Scientist: The target is ribonuclease P protein component 4, from the TACK group.

Target sequence: MKGKSEIRDLARQRIRWLFKLAYDETRKGNYGRARRYAELIIRVAEKGKIRVPRSIKRSICKNCRVILIPGLTARVRIRSEGSKGSHVIVTCTLCGWMKRYYIKAGIYEKKGEGVNKGSKA

Starting nanobody, numbered sequentially: QVQLVESGGGLVQAGGSLRLSCAASGYIFDYDLLGWYRQAPGKERELVAGIVMFLGNLYYADSVKGRFTISRDNAKNTVYLQMNSLKPEDTAVYYCAALDFDDPEKNYWGQGTQVTVSS

Folding the sequences together gives this model.
């Protein structure tokens, strides 16, 4: 008999295992099988009422569900725009899906927390 | 909860080398970027080098490419910045950072370590 905490732990273990399988199949070029494993990750998370770990979630193409592997199924660019910050641009090379992640150039200042602004020059 | 502690800063002659260390406590694998920023007097803080955690890609600012190397040791939960061929313009406070691309309020910053490069 398993409690809710044990069910969630099993779901997390199964998600990690499925991700390894999906990754390995993607590297072999077996994109159909890789996509099926990625779809199973989503269903296991739903049934276990847990979130997919962020690193796994971001590694699954939102459009075609292949695993995004830089230099194989994904092109990754990082652009610096000076004071406007930087962007990480991920493109799925199989279907063209693209996502931008914004990296702010400056420190987000928490009000009154230990970050000293110092002098400006 | 994550805490980041930098070390390895100091005074060095131009052309010299320093290795910065960032010891992390807590769970950093839910963050999107782990890296190093620097802030020189009168300038905005800039990203110097970073690891995009979910893809493993390394980023370097153009001003440091070929001179700086970011790396990590997962067993020690530590991130390093090897800085070679240092120039006076590399003088800054260097901050280790763990960034959440969706919510900057969840970002963690170290206290910073001073690097001073004399001519």
């Amino acid at each position: 008999m398993k409690g809710k905490s044990e069910i969630r732990d099993l779901a997390r273990q199964r998600i990690r295992w499925l991700f390894k399988l999906a990754y390995d199949e993607t590297r072999k070029g077996n994109y159909g099988r890789a996509r099926r494993y990625a779809e199973l990750i989503i269903r296991v998370a739903e049934k276990g009422k847990i979130r997919v770990p962020r690193s796994i979630k971001r590694s699954i193409c939102k459009n075609c569900r292949v695993i995004l592997i830089p230099g194989l199924t994904a092109r990754v660019r990082i652009r610096s725009e000076g004071s406007k910050g930087s962007h990480v641009i991920v493109t799925c090379t199989l279907c063209g899906w693209m996502k931008r992640y914004y990296i702010k150039a400056g420190i987000y200042e928490k009000k009154g927390e230990g970050v000293n602004k110092g002098s400006k020059a | 909860q994550v805490q980041l502690v930098e070390s390895g800063g100091g005074l060095v002659q131009a052309g010299g080398s320093l290795r910065l260390s960032c010891a992390a406590s807590g769970y950093i694998f839910d963050y999107d970027l782990l890296g190093w920023y620097r802030q020189a007097p009168g300038k905005e803080r800039e990203l110097v080098a970073g690891i995009v955690m979910f893809l493993g890609n390394l980023y370097y600012a153009d001003s440091v490419k070929g001179r700086f190397t970011i790396s990590r040791d997962n067993a020690k939960n530590t991130v390093y910045l090897q800085m070679n061929s240092l120039k006076p313009e590399d003088t800054a406070v260097y901050y280790c950072a763990a960034l959440d691309f969706d919510d900057p309020e969840k970002n963690y910053w170290g206290q910073g370590t001073q690097v001073t490069v004399s001519s």

Colleague: Every structure and outcome here is a model's prediction, not a measurement.

Scientist: Would Val52Ile/Leu55Glu change how the nanobody binds?

Colleague: Yes, it is predicted to bind more strongly, and becomes the running best. The pose shifts, and Ile52 rests on target Ile78, which the smaller valine only grazed. Glu55 gives up leucine's contacts with target Pro70, Val76 and Val90, so the gain may lie in the larger isoleucine or the new pose.

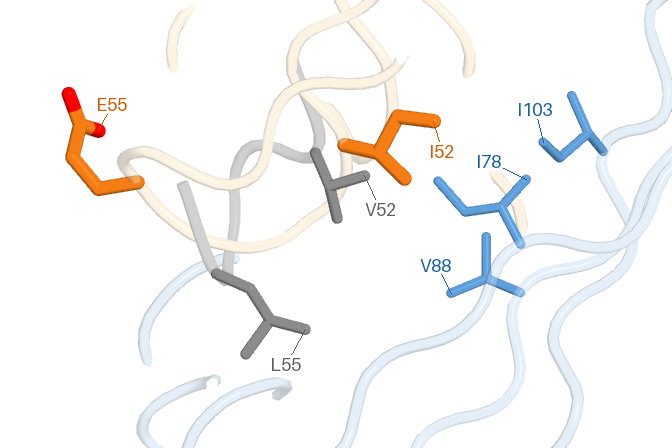
Val52Ile/Leu55Glu near target Ile78, Val88 and Ile103, with old side chains gray, new ones orange and target residues blue. Throughout, dashed lines are the polar contacts of just the one model drawn; only those that persist from model to model count as bonds in the text.

Scientist: Does Asp100Glu/Tyr108Glu make it stick better?

Colleague: No, predicted binding is far worse. Glu100 keeps the salt bridge to target Arg54, and binder position 108 has no steady contact either way. Binder Leu33 and Tyr37 lose their hold, but the contacts hardly explain so large a drop.

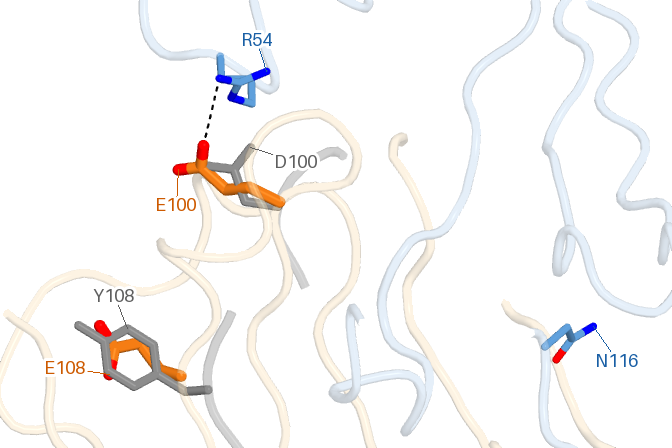
Asp100Glu/Tyr108Glu with target Arg54 and Asn116.

Scientist: Does Asp30Gly/Glu105Arg reduce binding?

Colleague: Yes, in the prediction. Gly30 loses the packing and hydrogen bond that aspartate made with target Arg54, while Arg105 trades target Lys117 for Tyr108. Removing two acids probably suits this basic surface poorly.

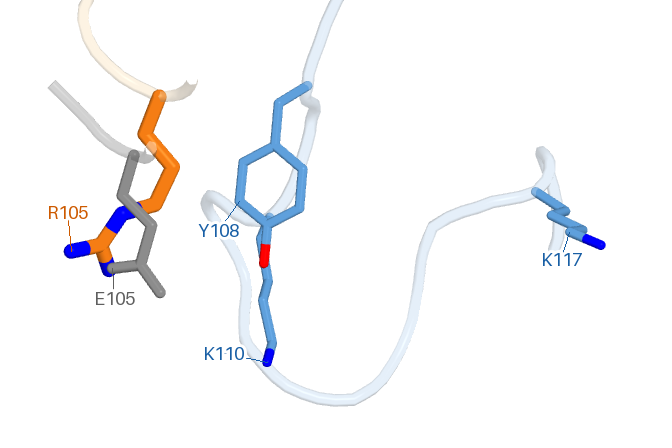
Glu105Arg with target Tyr108, Lys110 and Lys117.

Scientist: Would Met53Ile/Lys106Leu bind any differently from the running best?

Colleague: Yes, more weakly, by the model. Ile53 keeps target Arg58 and Tyr101 but misses Val88 and Val90, perhaps lacking methionine's reach. Leu106 only brushes the target, and in the shifted pose binder Asp32 loses its salt bridge to target Arg54.

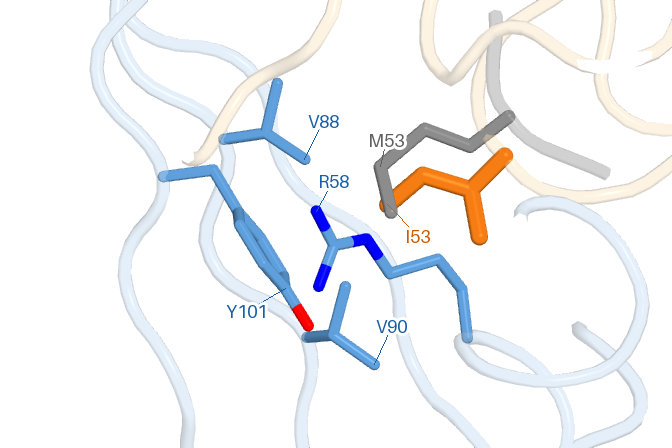
Met53Ile with target Arg58, Val88, Val90 and Tyr101.

Scientist: Does Asp30Asn/Pro104Ser improve binding?

Colleague: No, it is expected to worsen it. Asn30 loses the hydrogen bond to target Arg54's backbone, and Ser104 drops proline's packing against target Lys104 and Tyr108. Either loss could be responsible.

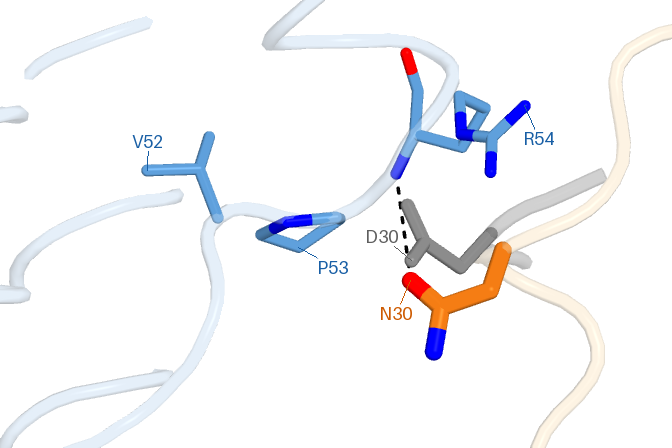
Asp30Asn with target Val52, Pro53 and Arg54.

Scientist: Does Asn57Tyr/Pro104Asp weaken binding?

Colleague: No, predicted binding increases, and this candidate becomes the running best. In a shifted pose, Tyr57 covers target Pro70 and Val76, where asparagine barely reached the valine. Asp104 replaces proline's packing with a salt bridge to target Lys104. A ring on a nonpolar patch and an acid beside a lysine could both contribute.

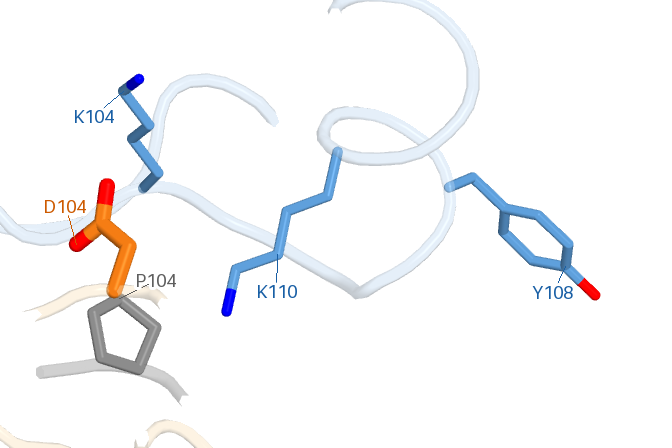
Pro104Asp with target Lys104, Tyr108 and Lys110.

Scientist: Would Asp32Lys/Tyr57Gly make a difference?

Colleague: Yes, predicted binding is far weaker, with no reliable placement. Asp32 paired with target Arg54 and Arg58, which would likely repel lysine. Glycine also removes the ring covering target Pro70 and Val76.

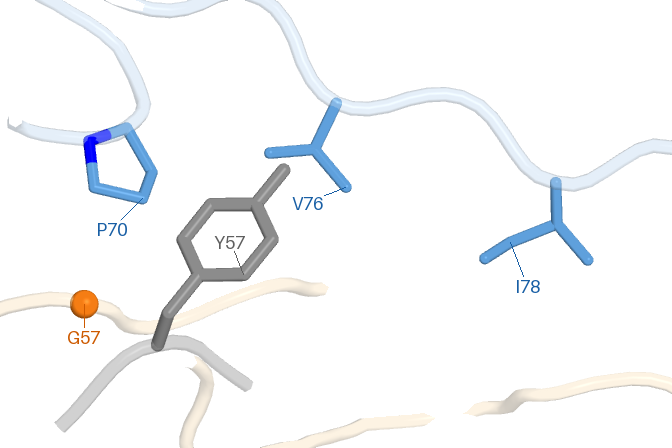
Tyr57Gly with target Pro70, Val76 and Ile78.

Scientist: Does Glu55Asn/Lys106Arg help it stick?

Colleague: No, it is computed to bind far worse, and its pose is uncertain. In the running best, Glu55 forms a salt bridge with target Arg16, which neutral asparagine cannot. Arg106 retains a positive charge that already sat near target Arg51. Which mutation matters more is unclear.

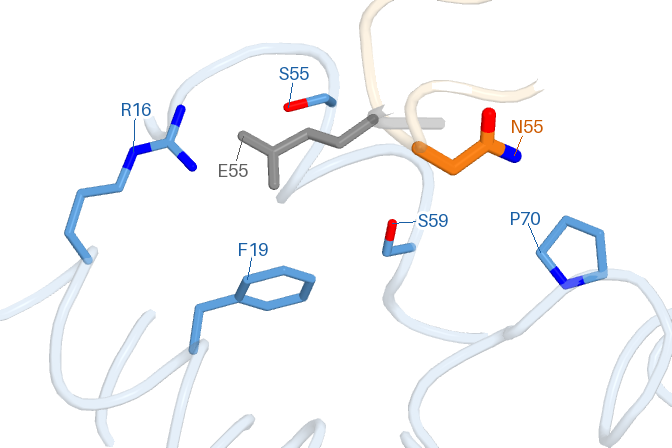
Glu55Asn, laid onto the earlier pose, with target Arg16, Phe19, Ser55, Ser59 and Pro70.

Scientist: Does Tyr59His/Asp102Leu reduce binding?

Colleague: Yes, sharply, the model predicts. The pose moves, though His59 still lies against target Ile78. Leu102 merely grazes target Arg58, where aspartate made salt bridges to both Lys57 and Arg58, so the lost charge is the likelier cause.

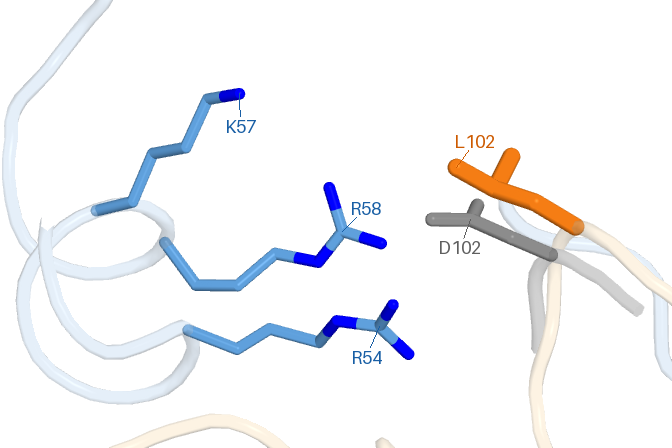
Asp102Leu with target Arg54, Lys57 and Arg58.

Scientist: Would Glu55Leu/Leu99Ile bind differently?

Colleague: Yes, more strongly in the prediction, making it the running best. The restored Leu55 exchanges the salt bridge with target Arg16 for nonpolar contact with Leu68, Pro70 and Val90. Ile99 settles on target Ile103, which leucine hardly touched. As the pose shifts, binder Phe54 gains contacts with target Ser55, Ser59 and Tyr101. Both swaps between leucine and glutamate came with another mutation, so neither shows which residue is preferable.

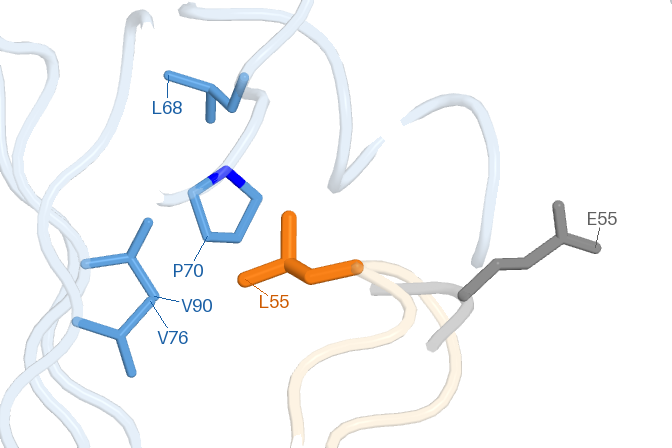
Glu55Leu with target Leu68, Pro70, Val76 and Val90.

Scientist: Does Tyr59Val/Asp104Met strengthen binding?

Colleague: No, modelled binding gets worse. Val59 adds target Val76 and Arg77 to Ile78, and Met104 touches target Lys104 as aspartate did, though without the charge. The pose shifts, and binder Leu55 and Phe101 lose target Val90 and Val88 respectively, which may outweigh the additions.

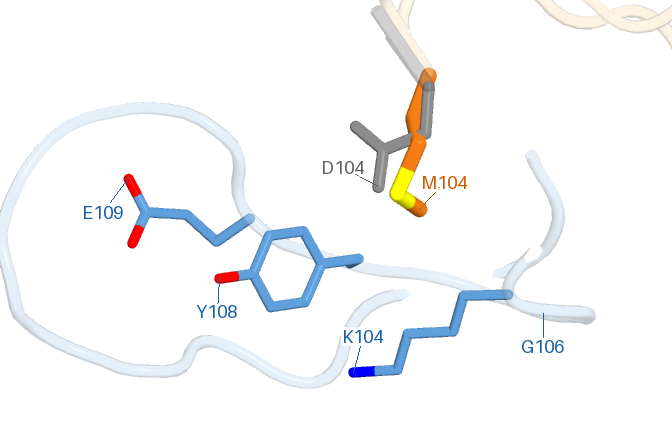
Asp104Met with target Lys104, Gly106, Tyr108 and Glu109.

Scientist: Does Leu55Met/Asp103Glu lower binding?

Colleague: Yes, it is predicted to. Met55 keeps leucine's partners and adds target Val76, while binder position 103 makes no steady contact before or after. The pose moves, but the contacts leave the decline unexplained.

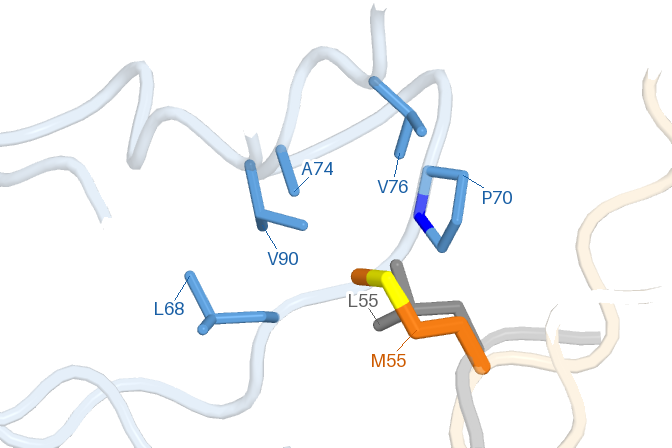
Leu55Met with target Leu68, Pro70, Ala74, Val76 and Val90.

Scientist: Would Phe54Leu/Asp102Gln alter binding?

Colleague: Yes, it is expected to be much weaker, and no trustworthy pose emerges. Phe54 lay against target Ser55, Arg58 and Tyr101, a space leucine may fill less well. Neutral Gln102 cannot reproduce aspartate's salt bridges with target Arg54 and Arg58.

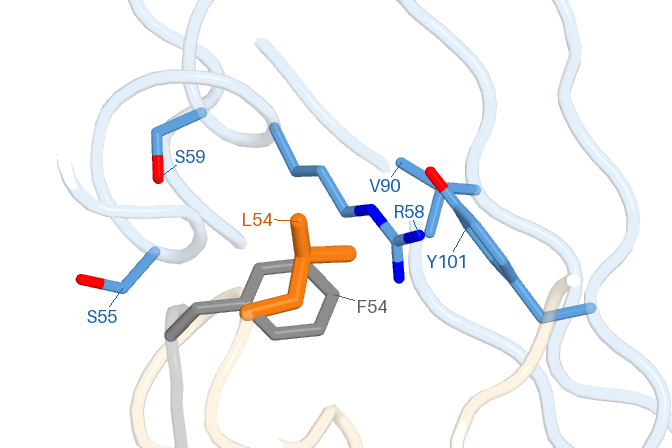
Phe54Leu with target Ser55, Arg58, Ser59, Val90 and Tyr101.

Scientist: Does Leu55His/Asp104Tyr make it stick better?

Colleague: No, predicted binding is far worse. In a shifted pose, His55 keeps target Leu68 and Pro70 and gains a hydrogen bond to Leu68's backbone, but loses Val90. Tyr104 adds target Tyr108 to its contact with Lys104. Perhaps the new contacts cannot offset the lost nonpolar packing and negative charge.

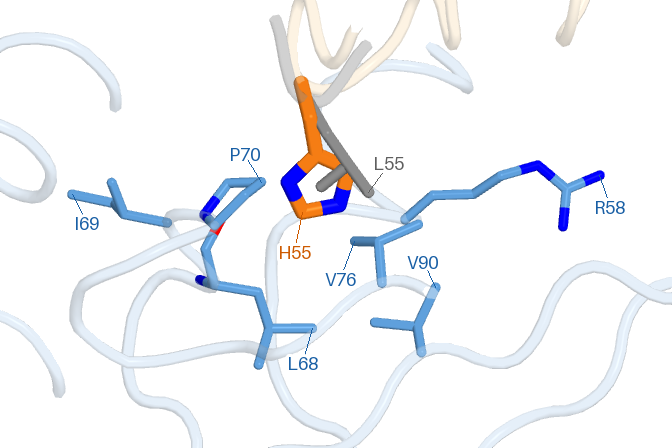
Leu55His with target Arg58, Leu68, Ile69, Pro70, Val76 and Val90.

Scientist: Does Tyr59Pro/Asp104Asn reduce binding?

Colleague: No, predicted binding holds about level, and the running best stays. The pose shifts, with Pro59 keeping target Ile78 and adding Val76, while Asn104 only skims target Tyr102 and Lys104. So neither the ring nor the acid seems indispensable, though the mutations could offset each other.

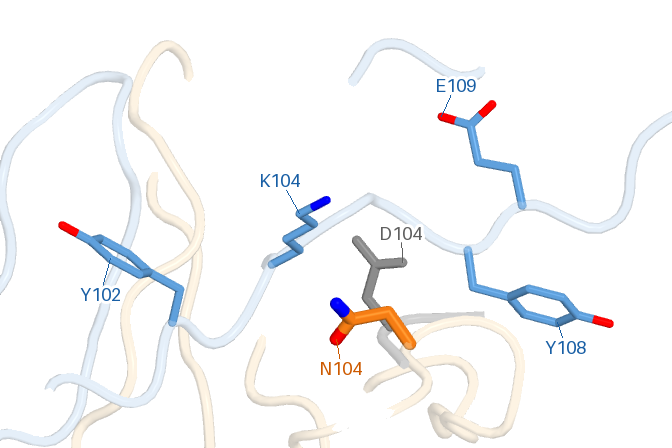
Asp104Asn with target Tyr102, Lys104, Tyr108 and Glu109.

Scientist: Would Asp32Asn/Phe54Leu bind any differently?

Colleague: Yes, far more weakly by prediction, with no dependable pose. Asn32 lacks the charge that paired with target Arg54 and Arg58, and Leu54 removes the ring beside target Arg58 and Tyr101. Both candidates carrying Phe54Leu also lose an acid, so the ring's own share is unknown.

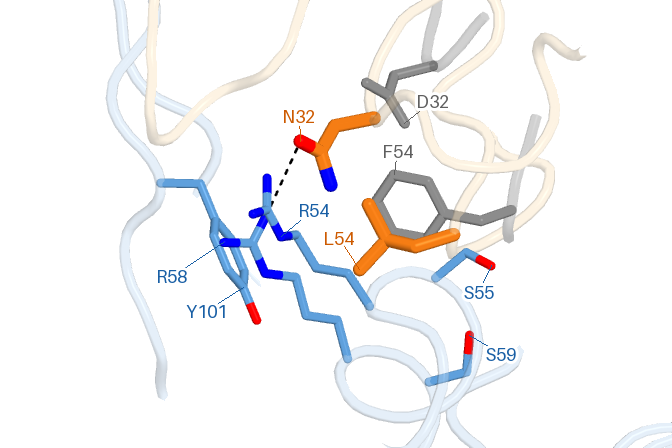
Asp32Asn/Phe54Leu with target Arg54, Ser55, Arg58, Ser59 and Tyr101.

Scientist: Which design is best overall?

Colleague: The one carrying Val52Ile/Asn57Tyr/Leu99Ile/Pro104Asp, with Leu55 restored. It is predicted to bind far better than the start, with a confidently modelled interface.

Its sequence: QVQLVESGGGLVQAGGSLRLSCAASGYIFDYDLLGWYRQAPGKERELVAGIIMFLGYLYYADSVKGRFTISRDNAKNTVYLQMNSLKPEDTAVYYCAAIDFDDDEKNYWGQGTQVTVSS

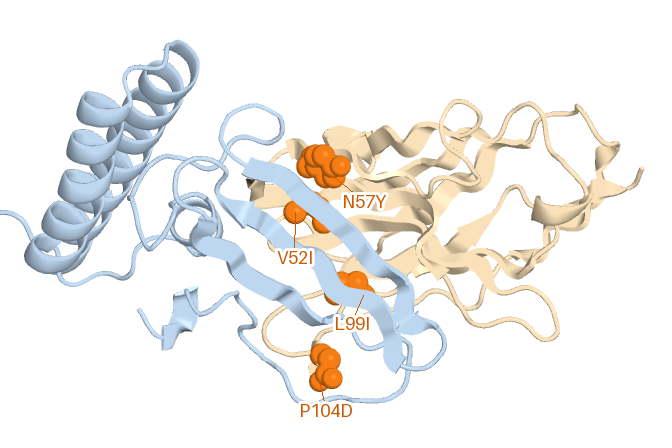
The final complex, target pale blue and binder pale orange, with side chains that differ from the start as orange spheres.

Scientist: What does this target want from a binder?

Colleague: The predictions favor acids facing its helical Arg54 and Arg58. Binder Asp32, Asp100 and Asp102 supply the salt bridges, while Asp30 hydrogen-bonds to the backbone of target Arg54.

They also favor nonpolar and aromatic side chains over the neighboring strands and loop. Binder Phe54 meets target Arg58 and Tyr101, Leu55 and Tyr57 cover the patch around target Pro70, and Ile52, Ile99 and Phe101 share target Val88 and Ile103. Binder position 59 needs to reach target Ile78, though apparently not with a ring, and Asp104 beside target Lys104 looks replaceable.

They disfavor removing the acids at binder positions 30, 32 and 102, shrinking Phe54, or counting on extra contacts alone. Because the mutations come in pairs, each single-position preference remains an inference.